A proline in an exposed loop marks this site on the DUF2470 domain-containing protein from Candidatus Kaiserbacteria bacterium. A leucine sits beside it, with helical glutamates on one flank and lysines and arginines on the other. All structures and binding effects described here are computed, not measured.

Target sequence: MEKAVLYKVKPGQWNTWKEWCTEINTTLREEAILTLEEEQVLHELALGFSLGDDQYVIGFMQGECLPANTAHEINQKHRNMREQCLEKIDYAETLYNIQR

Starting antibody Fv: VH: EVKLHQSGAELVNPGASVKISCKAPGYDITSFRVEWVKQRPGHGLEWIGEISLKYDTINYNEKFKDKATFTADTSSNTAYMQLSSLTSDDSAVYYCAKSDPEYWGQGTTVTVSS VL: DIELTQSPSSMYASLGERVTITCKASQDVEEYLNWFQQKPGKSPKTLIYHASRLQDGVPSRFSGSGSGQDYSLIISSLEFEDMGIYYCLQLGVYPSTFGGGTKLELK

Modelled complex:
Amino acid sequence: MEKAVLYKVKPGQWNTWKEWCTEINTTLREEAILTLEEEQVLHELALGFSLGDDQYVIGFMQGECLPANTAHEINQKHRNMREQCLEKIDYAETLYNIQR
Amino acid sequence: EVKLHQSGAELVNPGASVKISCKAPGYDITSFRVEWVKQRPGHGLEWIGEISLKYDTINYNEKFKDKATFTADTSSNTAYMQLSSLTSDDSAVYYCAKSDPEYWGQGTTVTVSS
Amino acid sequence: DIELTQSPSSMYASLGERVTITCKASQDVEEYLNWFQQKPGKSPKTLIYHASRLQDGVPSRFSGSGSGQDYSLIISSLEFEDMGIYYCLQLGVYPSTFGGGTKLELK
């Protein structure tokens, strides 16, 4: 399955969100990969873009996408950072999905 | 059909402990999460918690943290839940369930005598 | 803890009828919501996982939908074997929690 969510970045939170994403992608990368294995997520990415004066994020996951295990501090912090920095706007609908 | 096998019914005295076993024939217990659930009339279903051997984690519902203890024995491919200091409120049917896919055990009835 | 409110708490339906059962969560559970059936004296049987995914071996007349806080289980054409109690279960926020159940009876 695939799952994509559109978020709007809350006022003043863009740099805070980017710093968290950098932590995930650097100092926490190995830990993050282990949580993806546990969740059976094959591919996860977060994309950012600007529209006017506002910042937006697309969160994407592909795989079985099992629930996160909150015994892991990285998963707790990730949830807390999303709540602090992002406002959920809408879910994406799959129009087609083609893989080689 | 029932994919998980639990130990049989228990009749126990107040203040005692009971240990419920849960096996998943054909599955390696280290490959999935084992969840424990309590069911009784008037209180619905309650999640007790889960254990993951692969990632060495246990999550207890705070309500049950002083009541339930999860263990497992990989050599016998068996998960266990021990309930301690039993009272009449602990009389219920207890289920184990596995993740990925989600399958349930047949339930274990625990009756705490007065 | 997340409260799951199922509606209706009980209902009667005829064979062949379309049945809809709803589950409302007190917070967003991010589609980590399962539906399961329990018949009297029997163990639960999971029907739907991750809000809309049909579990292997479950008849295709069962489907699930929803997002955020609002979820539905649909039986497209009721069969006699579908009598029992249906529950929703959220797995998105610890502790996991259950709906109060919906008792489905033949009219």
């Amino acid at each position: 399955m695939e799952k994509a969510v559109l978020y709007k970045v809350k006022p003043g939170q863009w740099n805070t969100w980017k710093e968290w994403c950098t932590e995930i992608n650097t100092t926490l990368r190995e830990e993050a990969i282990l949580t993806l294995e546990e969740e059976q997520v094959l591919h996860e990415l977060a994309l950012g873009f600007s529209l006017g004066d506002d910042q937006y994020v697309i969160g994407f996951m592909q795989g079985e996408c099992l629930p996160a295990n909150t015994a892991h501090e990285i998963n707790q912090k990730h949830r807390n950072m999303r709540e602090q920095c992002l406002e959920k706007i809408d879910y994406a609908e799959t129009l087609y999905n083609i893989q080689r | 059909e029932v994919k998980l096998h639990q130990s049989g019914a228990e009749l126990v005295n107040p203040g005692a402990s009971v240990k419920i076993s849960c096996k998943a024939p054909g599955y390696d217990i280290t490959s999935f999460r084992v969840e424990w659930v309590k069911q009784r009339p008037g209180h619905g279903l309650e999640w007790i918690g889960e254990i993951s051997l692969k990632y060495d984690t246990i999550n207890y519902n705070e309500k049950f943290k002083d009541k339930a203890t999860f263990t497992a024995d990989t050599s016998s491919n068996t998960a266990y839940m021990q309930l301690s200091s039993l009272t009449s409120d602990d009389s219920a049917v207890y289920y184990c369930a596995k993740s990925d896919p989600e399958y349930w055990g047949q339930g274990t009835t625990v009756t705490v005598s007065s | 803890d997340i409260e799951l409110t199922q509606s209706p708490s009980s209902m009667y339906a005829s064979l062949g009828e379309r049945v809809t059962i709803t589950c409302k969560a007190s917070q967003d559970v991010e589609e980590y919501l399962n539906w399961f059936q329990q018949k009297p004296g029997k163990s639960p049987k999971t029907l739907i996982y991750h809000a809309s995914r049909l579990q292997d071996g479950v008849p295709s007349r069962f489907s699930g939908s929803g997002s955020g806080q609002d979820y539905s289980l649909i039986i497209s054409s009721l069969e006699f074997e579908d009598m029992g109690i249906y529950y929703c279960l959220q797995l998105g926020v610890y502790p996991s929690t259950f709906g109060g159940g919906t008792k489905l009876e033949l009219k």

The prefixes H: and L: mark the antibody's heavy and light chains, each numbered sequentially; unprefixed residues belong to the target. Each step modifies the incumbent, the best design so far, and is compared with it.

Step 1 is L:Y32L, and the predicted call is much worse. In CDR-L1, L:Tyr32 lies against Leu66 and Pro67, whereas the leucine variant cannot be placed reliably on the target. Aromatic rings stack well on proline, and a shorter, branched side chain probably cannot supply that flat surface.

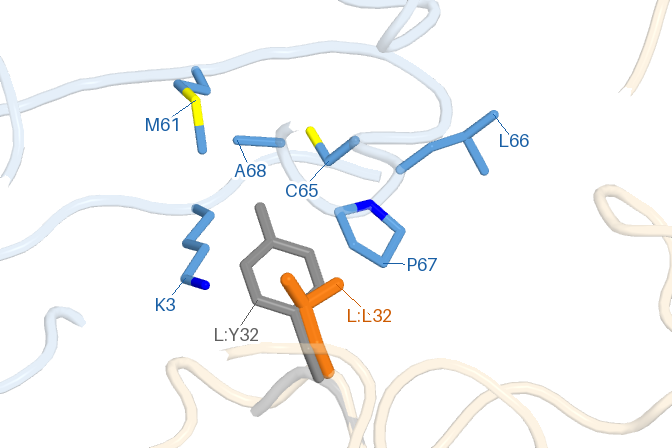
L:Y32L on the earlier pose near Leu66 and Pro67, with the old side chain gray, the new one orange and target residues blue. Only one of the repeated predictions is pictured each time, with dashes for its possible hydrogen bonds; the description keeps to bonds found in a majority of the models.

In step 2, predicted affinity after L:E30H and L:E31Q stands far below that of the incumbent. L:Glu30 forms salt bridges with Arg79 and Arg82 and a backbone hydrogen bond to Lys3, while L:Glu31 rests on Tyr91. The variant has no dependable binding mode, plausibly because two negative charges are removed opposite a basic patch.

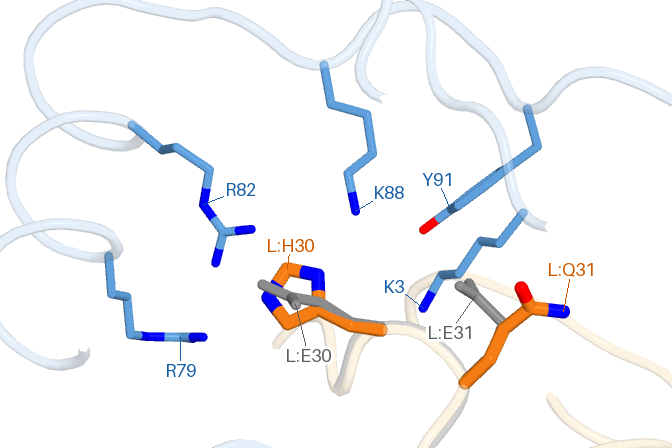
L:E30H and L:E31Q on the earlier pose, with Lys3, Arg79, Arg82, Lys88 and Tyr91.

In step 3, the computed effect of H:Y55R with L:Y32R on binding is strongly detrimental. The tyrosines cover Glu38 and the Leu66–Pro67 pair, respectively, and the variant's placement is uncertain. Arginine might seem suited to Glu38, but any benefit is hidden in a pair that also puts charge against a nonpolar loop.

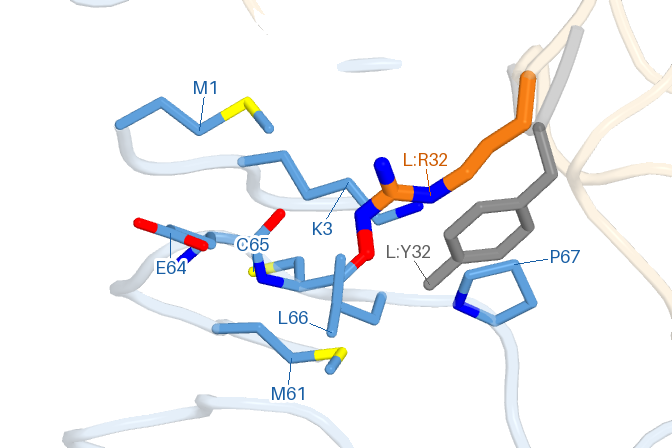
L:Y32R near Lys3, Leu66 and Pro67.

Step 4 compares H:L53P plus H:D100Q with the incumbent; the computed outcome is strongly positive for binding. Position H:53 in CDR-H2 makes no lasting target contact with either side chain, and H:Gln100 in CDR-H3 packs against Leu66 as the aspartate does. Elsewhere, H:Arg33 and H:Ser52 engage Glu38 and H:Tyr55 reaches Glu37, while L:His50 loses its hydrogen bond to the Cys65 backbone. Proline may shape CDR-H2, and a neutral amide may suit Leu66 better than a charge, but their shares cannot be separated. Both are carried forward.

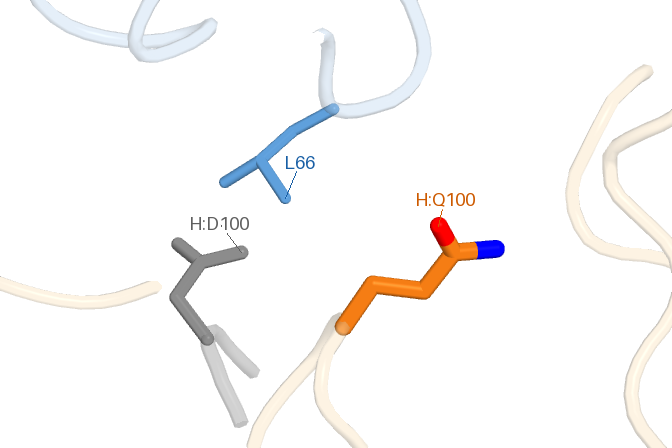
H:D100Q beside Leu66, with the old binder laid onto the new pose.

Step 5 models H:T57M with L:L91A, which appear to impair binding severely. H:Met57 keeps the threonine's contacts with Ala71 and His72 but lacks the hydroxyl to hydrogen-bond with Asn69. L:Ala91 only grazes Pro67, against which the leucine packs. Either loss could contribute.

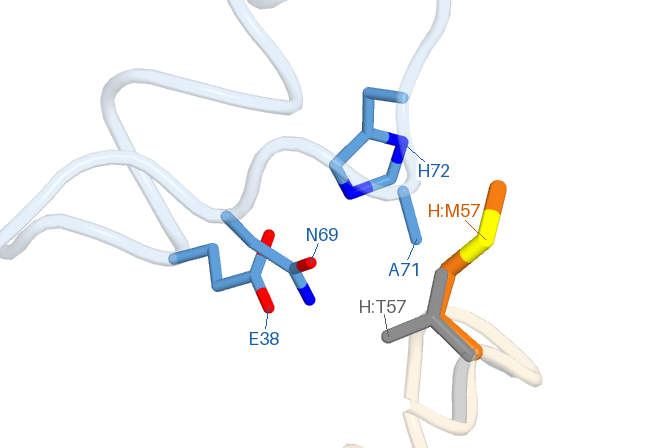
H:T57M among Glu38, Asn69, Ala71 and His72.

Step 6 combines H:Y55E and L:Y32K, and the predicted call is much worse. In the incumbent, H:Tyr55 lies on Glu37 and Glu38, and L:Tyr32 supplements its loop packing with hydrogen bonds to Lys3 and the Cys65 backbone. No reliable complex emerges for the variant. Each replacement removes a ring and may bring like charges together.

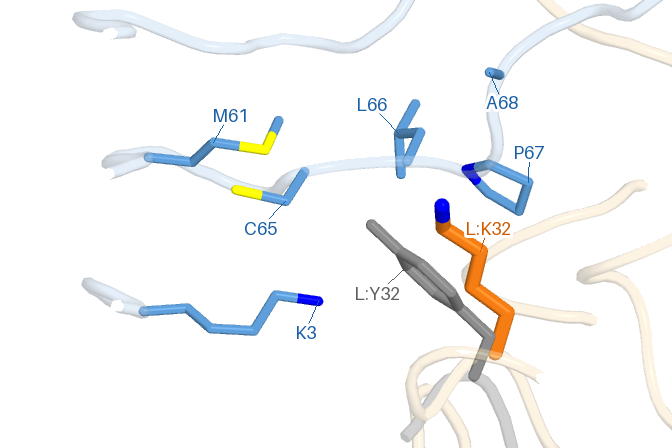
L:Y32K near Lys3, Cys65, Leu66 and Pro67.

In step 7, expected affinity after H:K54E stands below that of the incumbent. The lysine just brushes Glu37, and the glutamate holds no contact. L:Glu30 gains a salt bridge to Arg79, but H:Arg33 and H:Ser52 release Glu38, and H:Thr57 leaves His72. The added negative charge probably pushes CDR-H2 away from the acidic helix.

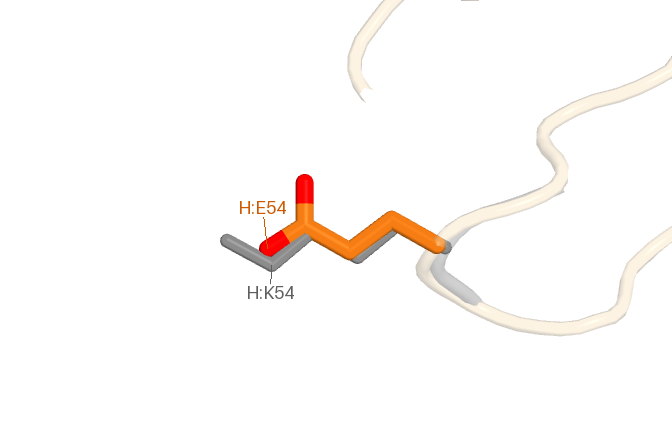
H:K54E, with the old binder laid onto the new pose and no target residue close enough to draw.

In step 8, the predicted effect of H:N59S with L:E30H is strongly detrimental. H:Asn59 hydrogen-bonds to Asn69, and L:Glu30 pairs with Arg82 and Lys88 in the incumbent. The variant's position on the target is unresolved. Serine may be too short, and histidine lacks the negative charge; L:E30H also figures in step 2, but again with a partner.

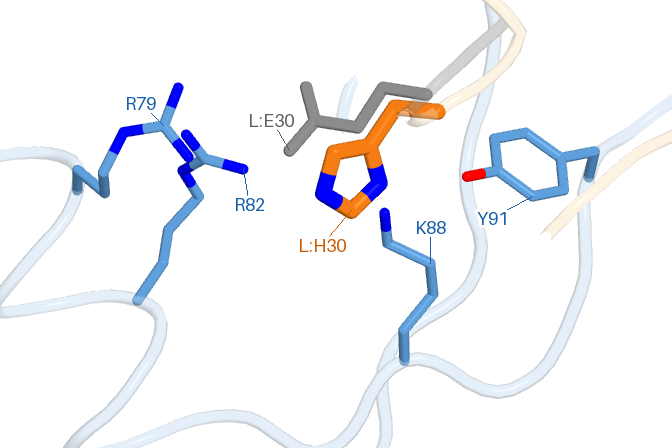
L:E30H on the earlier pose, with Arg79, Arg82, Lys88 and Tyr91.

Step 9 sets H:S99M against the incumbent; the computed outcome is positive for binding. The CDR-H3 serine has no persistent contact, whereas methionine reaches Pro67. H:Gln100 also gains a hydrogen bond to the Glu64 backbone, and H:Arg33 meets Asn69. The long, nonpolar side chain likely fills unused space beside the proline, and it is retained.

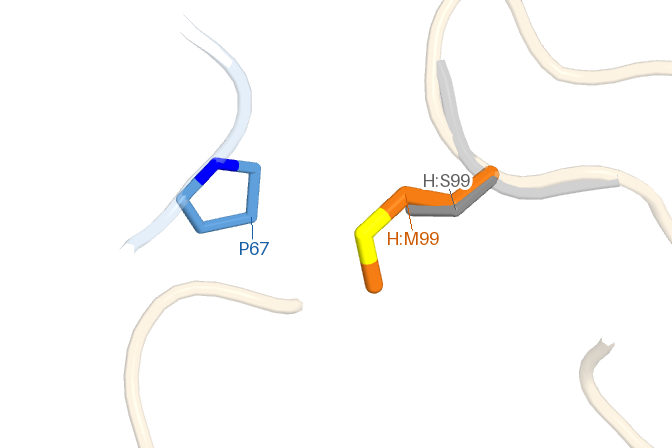
H:S99M beside Pro67.

Step 10 models H:V34I with L:G92E, which appear to enhance binding. In CDR-L3, L:Glu92 preserves the glycine's backbone hydrogen bond to Arg79 and adds a salt bridge to it. Neither valine nor isoleucine at H:34 holds a target contact. H:Met99 extends onto Leu66, while H:Arg33 leaves Asn69. Charge pairing is a plausible explanation, although an indirect effect of the isoleucine remains possible. Both join the incumbent.

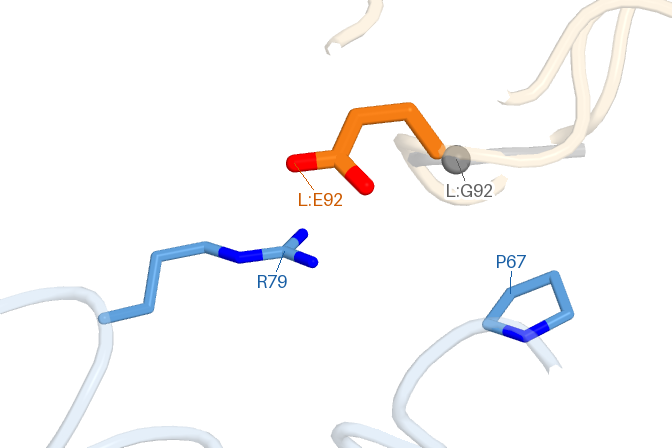
L:G92E with Pro67 and Arg79.

Step 11 is L:L91M, and the predicted call is no appreciable difference. Methionine makes only glancing contact with Pro67, where leucine packs, so close packing here seems dispensable if the side chain stays sizeable and nonpolar. Leucine remains.

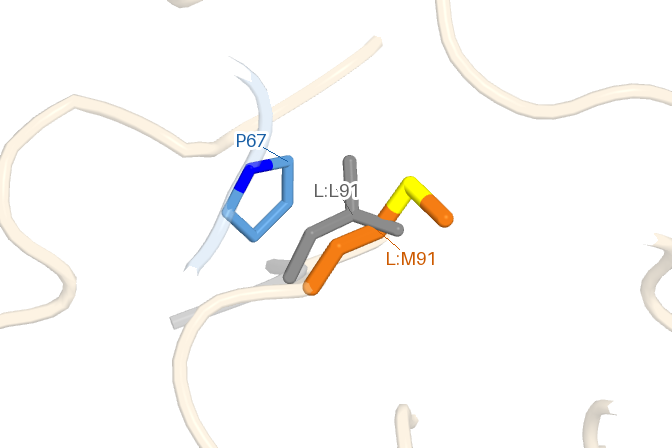
L:L91M beside Pro67.

In step 12, predicted affinity after H:M99T and L:Y32L stands far below that of the incumbent. H:Thr99 scarcely reaches Leu66 and Pro67, both covered by the methionine. L:Leu32 keeps Pro67 but loses Leu66 and the tyrosine's hydrogen bonds to Lys3 and Cys65. Both chains thus loosen their hold on the loop, consistent with steps 1 and 9.

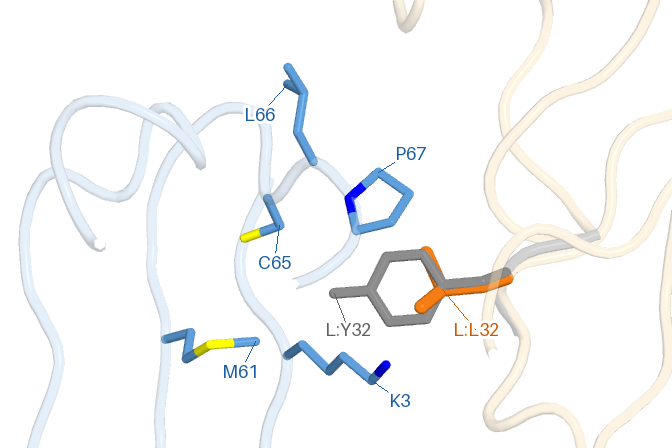
L:Y32L with Lys3, Cys65, Leu66 and Pro67.

In step 13, the computed effect of L:V29I is essentially neutral. Neither side chain at this CDR-L1 position maintains contact with the target, so the extra carbon presumably has little to act on. Valine stays.

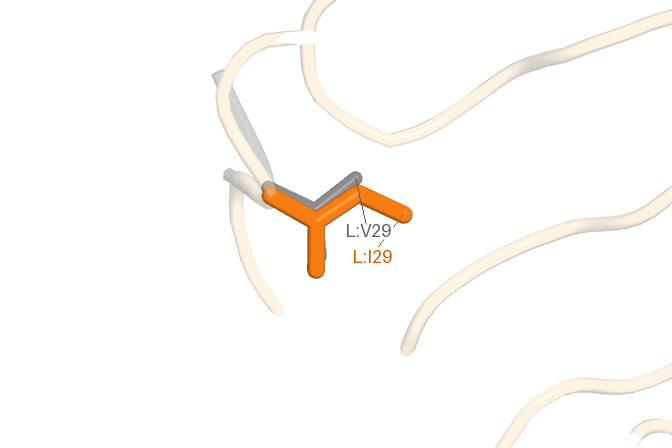
L:V29I, with no target residue close enough to draw.

Step 14 compares H:Q100G plus L:E92G with the incumbent; the computed outcome is about flat for binding. H:Gly100 trades the Glu64 and Leu66 contacts for a backbone hydrogen bond to Gln40, and L:Gly92 keeps only its backbone bond to Arg79. H:Met99 leaves Leu66, and the L:Asp28–Tyr91 and L:Glu30–Lys88 links disappear. New L:Glu31–Lys3 and L:Tyr49–Glu64 links may compensate. The incumbent is kept, though neither side chain looks indispensable.

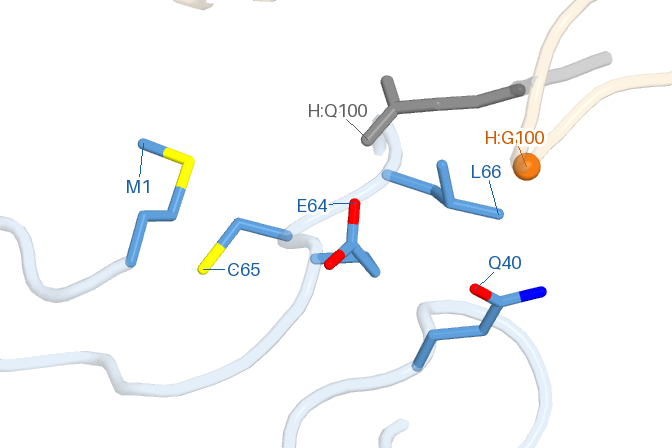
H:Q100G near Gln40, Glu64 and Leu66.

Step 15 models H:R33T with H:S52Q, which appear to impair binding severely. In CDR-H1, H:Arg33 spans the site, lying against Glu38 and hydrogen-bonding to the Pro67 backbone; threonine does neither. H:Gln52 loses the serine's hydrogen bond and only skims Glu38. Contacts with Glu37, His72 and Leu66 also lapse, suggesting that the heavy chain loses its seating.

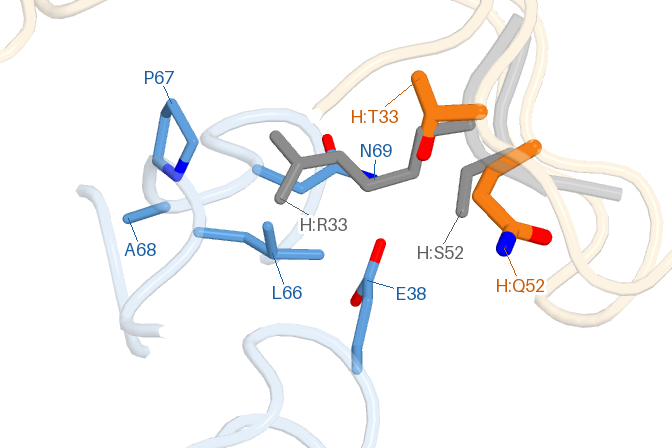
H:R33T and H:S52Q with Glu38, Leu66, Pro67 and Asn69.

Step 16 pairs L:E31K with L:Y32G, and the predicted call is much worse. L:Glu31 is in only marginal contact with Tyr91, while L:Tyr32 engages Lys3, Cys65, Leu66 and Pro67. The variant cannot be positioned with confidence. Losing the ring is the likelier cause, though a lysine near Lys3 may add repulsion.

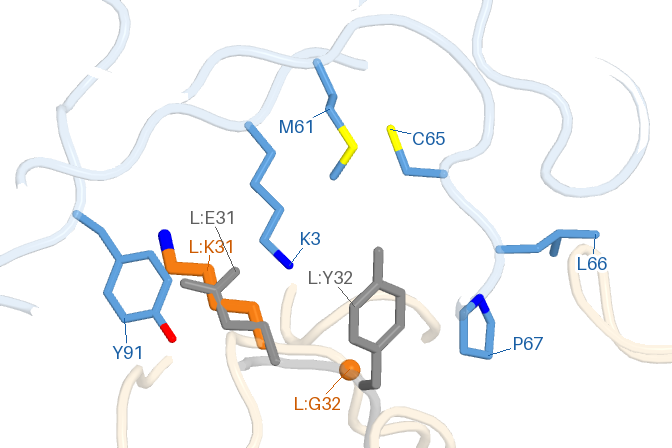
L:E31K and L:Y32G with Lys3, Leu66, Pro67 and Tyr91.

In step 17, expected affinity after L:L91E and L:E92G stands below that of the incumbent. L:Glu91 hardly meets Pro67, L:Gly92 keeps the backbone bond to Arg79 without the salt bridge, and H:Glu50 comes unfavorably close to Glu38. Since step 11 tolerates looser packing and step 14 tolerates the glycine in another pairing, the charge beside Pro67 is the suspected liability.

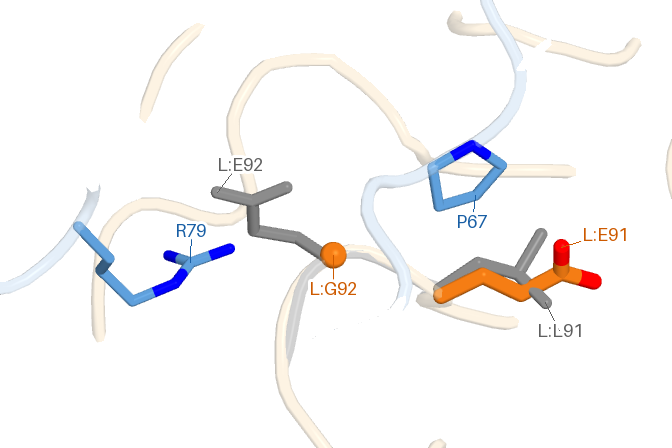
L:L91E and L:E92G with Pro67 and Arg79.

The best design overall is that of step 10, carrying H:V34I, H:L53P, H:S99M, H:D100Q and L:G92E. It is predicted to bind far better than the start, with a confidently modeled interface.

Final sequence: VH: EVKLHQSGAELVNPGASVKISCKAPGYDITSFRIEWVKQRPGHGLEWIGEISPKYDTINYNEKFKDKATFTADTSSNTAYMQLSSLTSDDSAVYYCAKMQPEYWGQGTTVTVSS VL: DIELTQSPSSMYASLGERVTITCKASQDVEEYLNWFQQKPGKSPKTLIYHASRLQDGVPSRFSGSGSGQDYSLIISSLEFEDMGIYYCLQLEVYPSTFGGGTKLELK

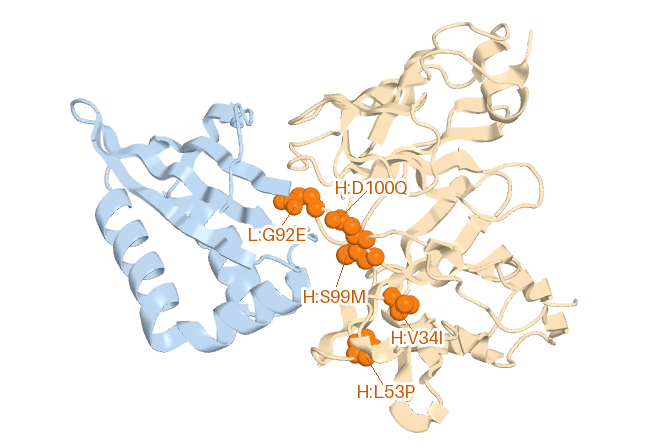
The final complex, with the target pale blue, the binder pale orange and side chains that differ from the start as orange spheres.

The predictions favor enclosing Leu66 and Pro67 with tyrosine at L:32, a long nonpolar side chain at H:99, and leucine or methionine at L:91. Single replacements support these choices, and every variant lacking L:Tyr32 fares much worse.

The evidence on the flanks comes mostly from paired replacements. On the acidic side, it favors H:Arg33, a small hydroxyl at H:52 and a ring at H:55 against Glu37 and Glu38, with the hydrogen-bonding H:Thr57 and H:Asn59 at Asn69. H:Pro53 and a neutral H:100 are favored as a pair. On the basic side, it favors glutamate at L:30 facing Arg82 and Lys88, and less firmly at L:92 facing Arg79. The models disfavor shrinking or charging the side chains that pack on the proline, placing an acid at H:54, and removing the CDR-L1 acids.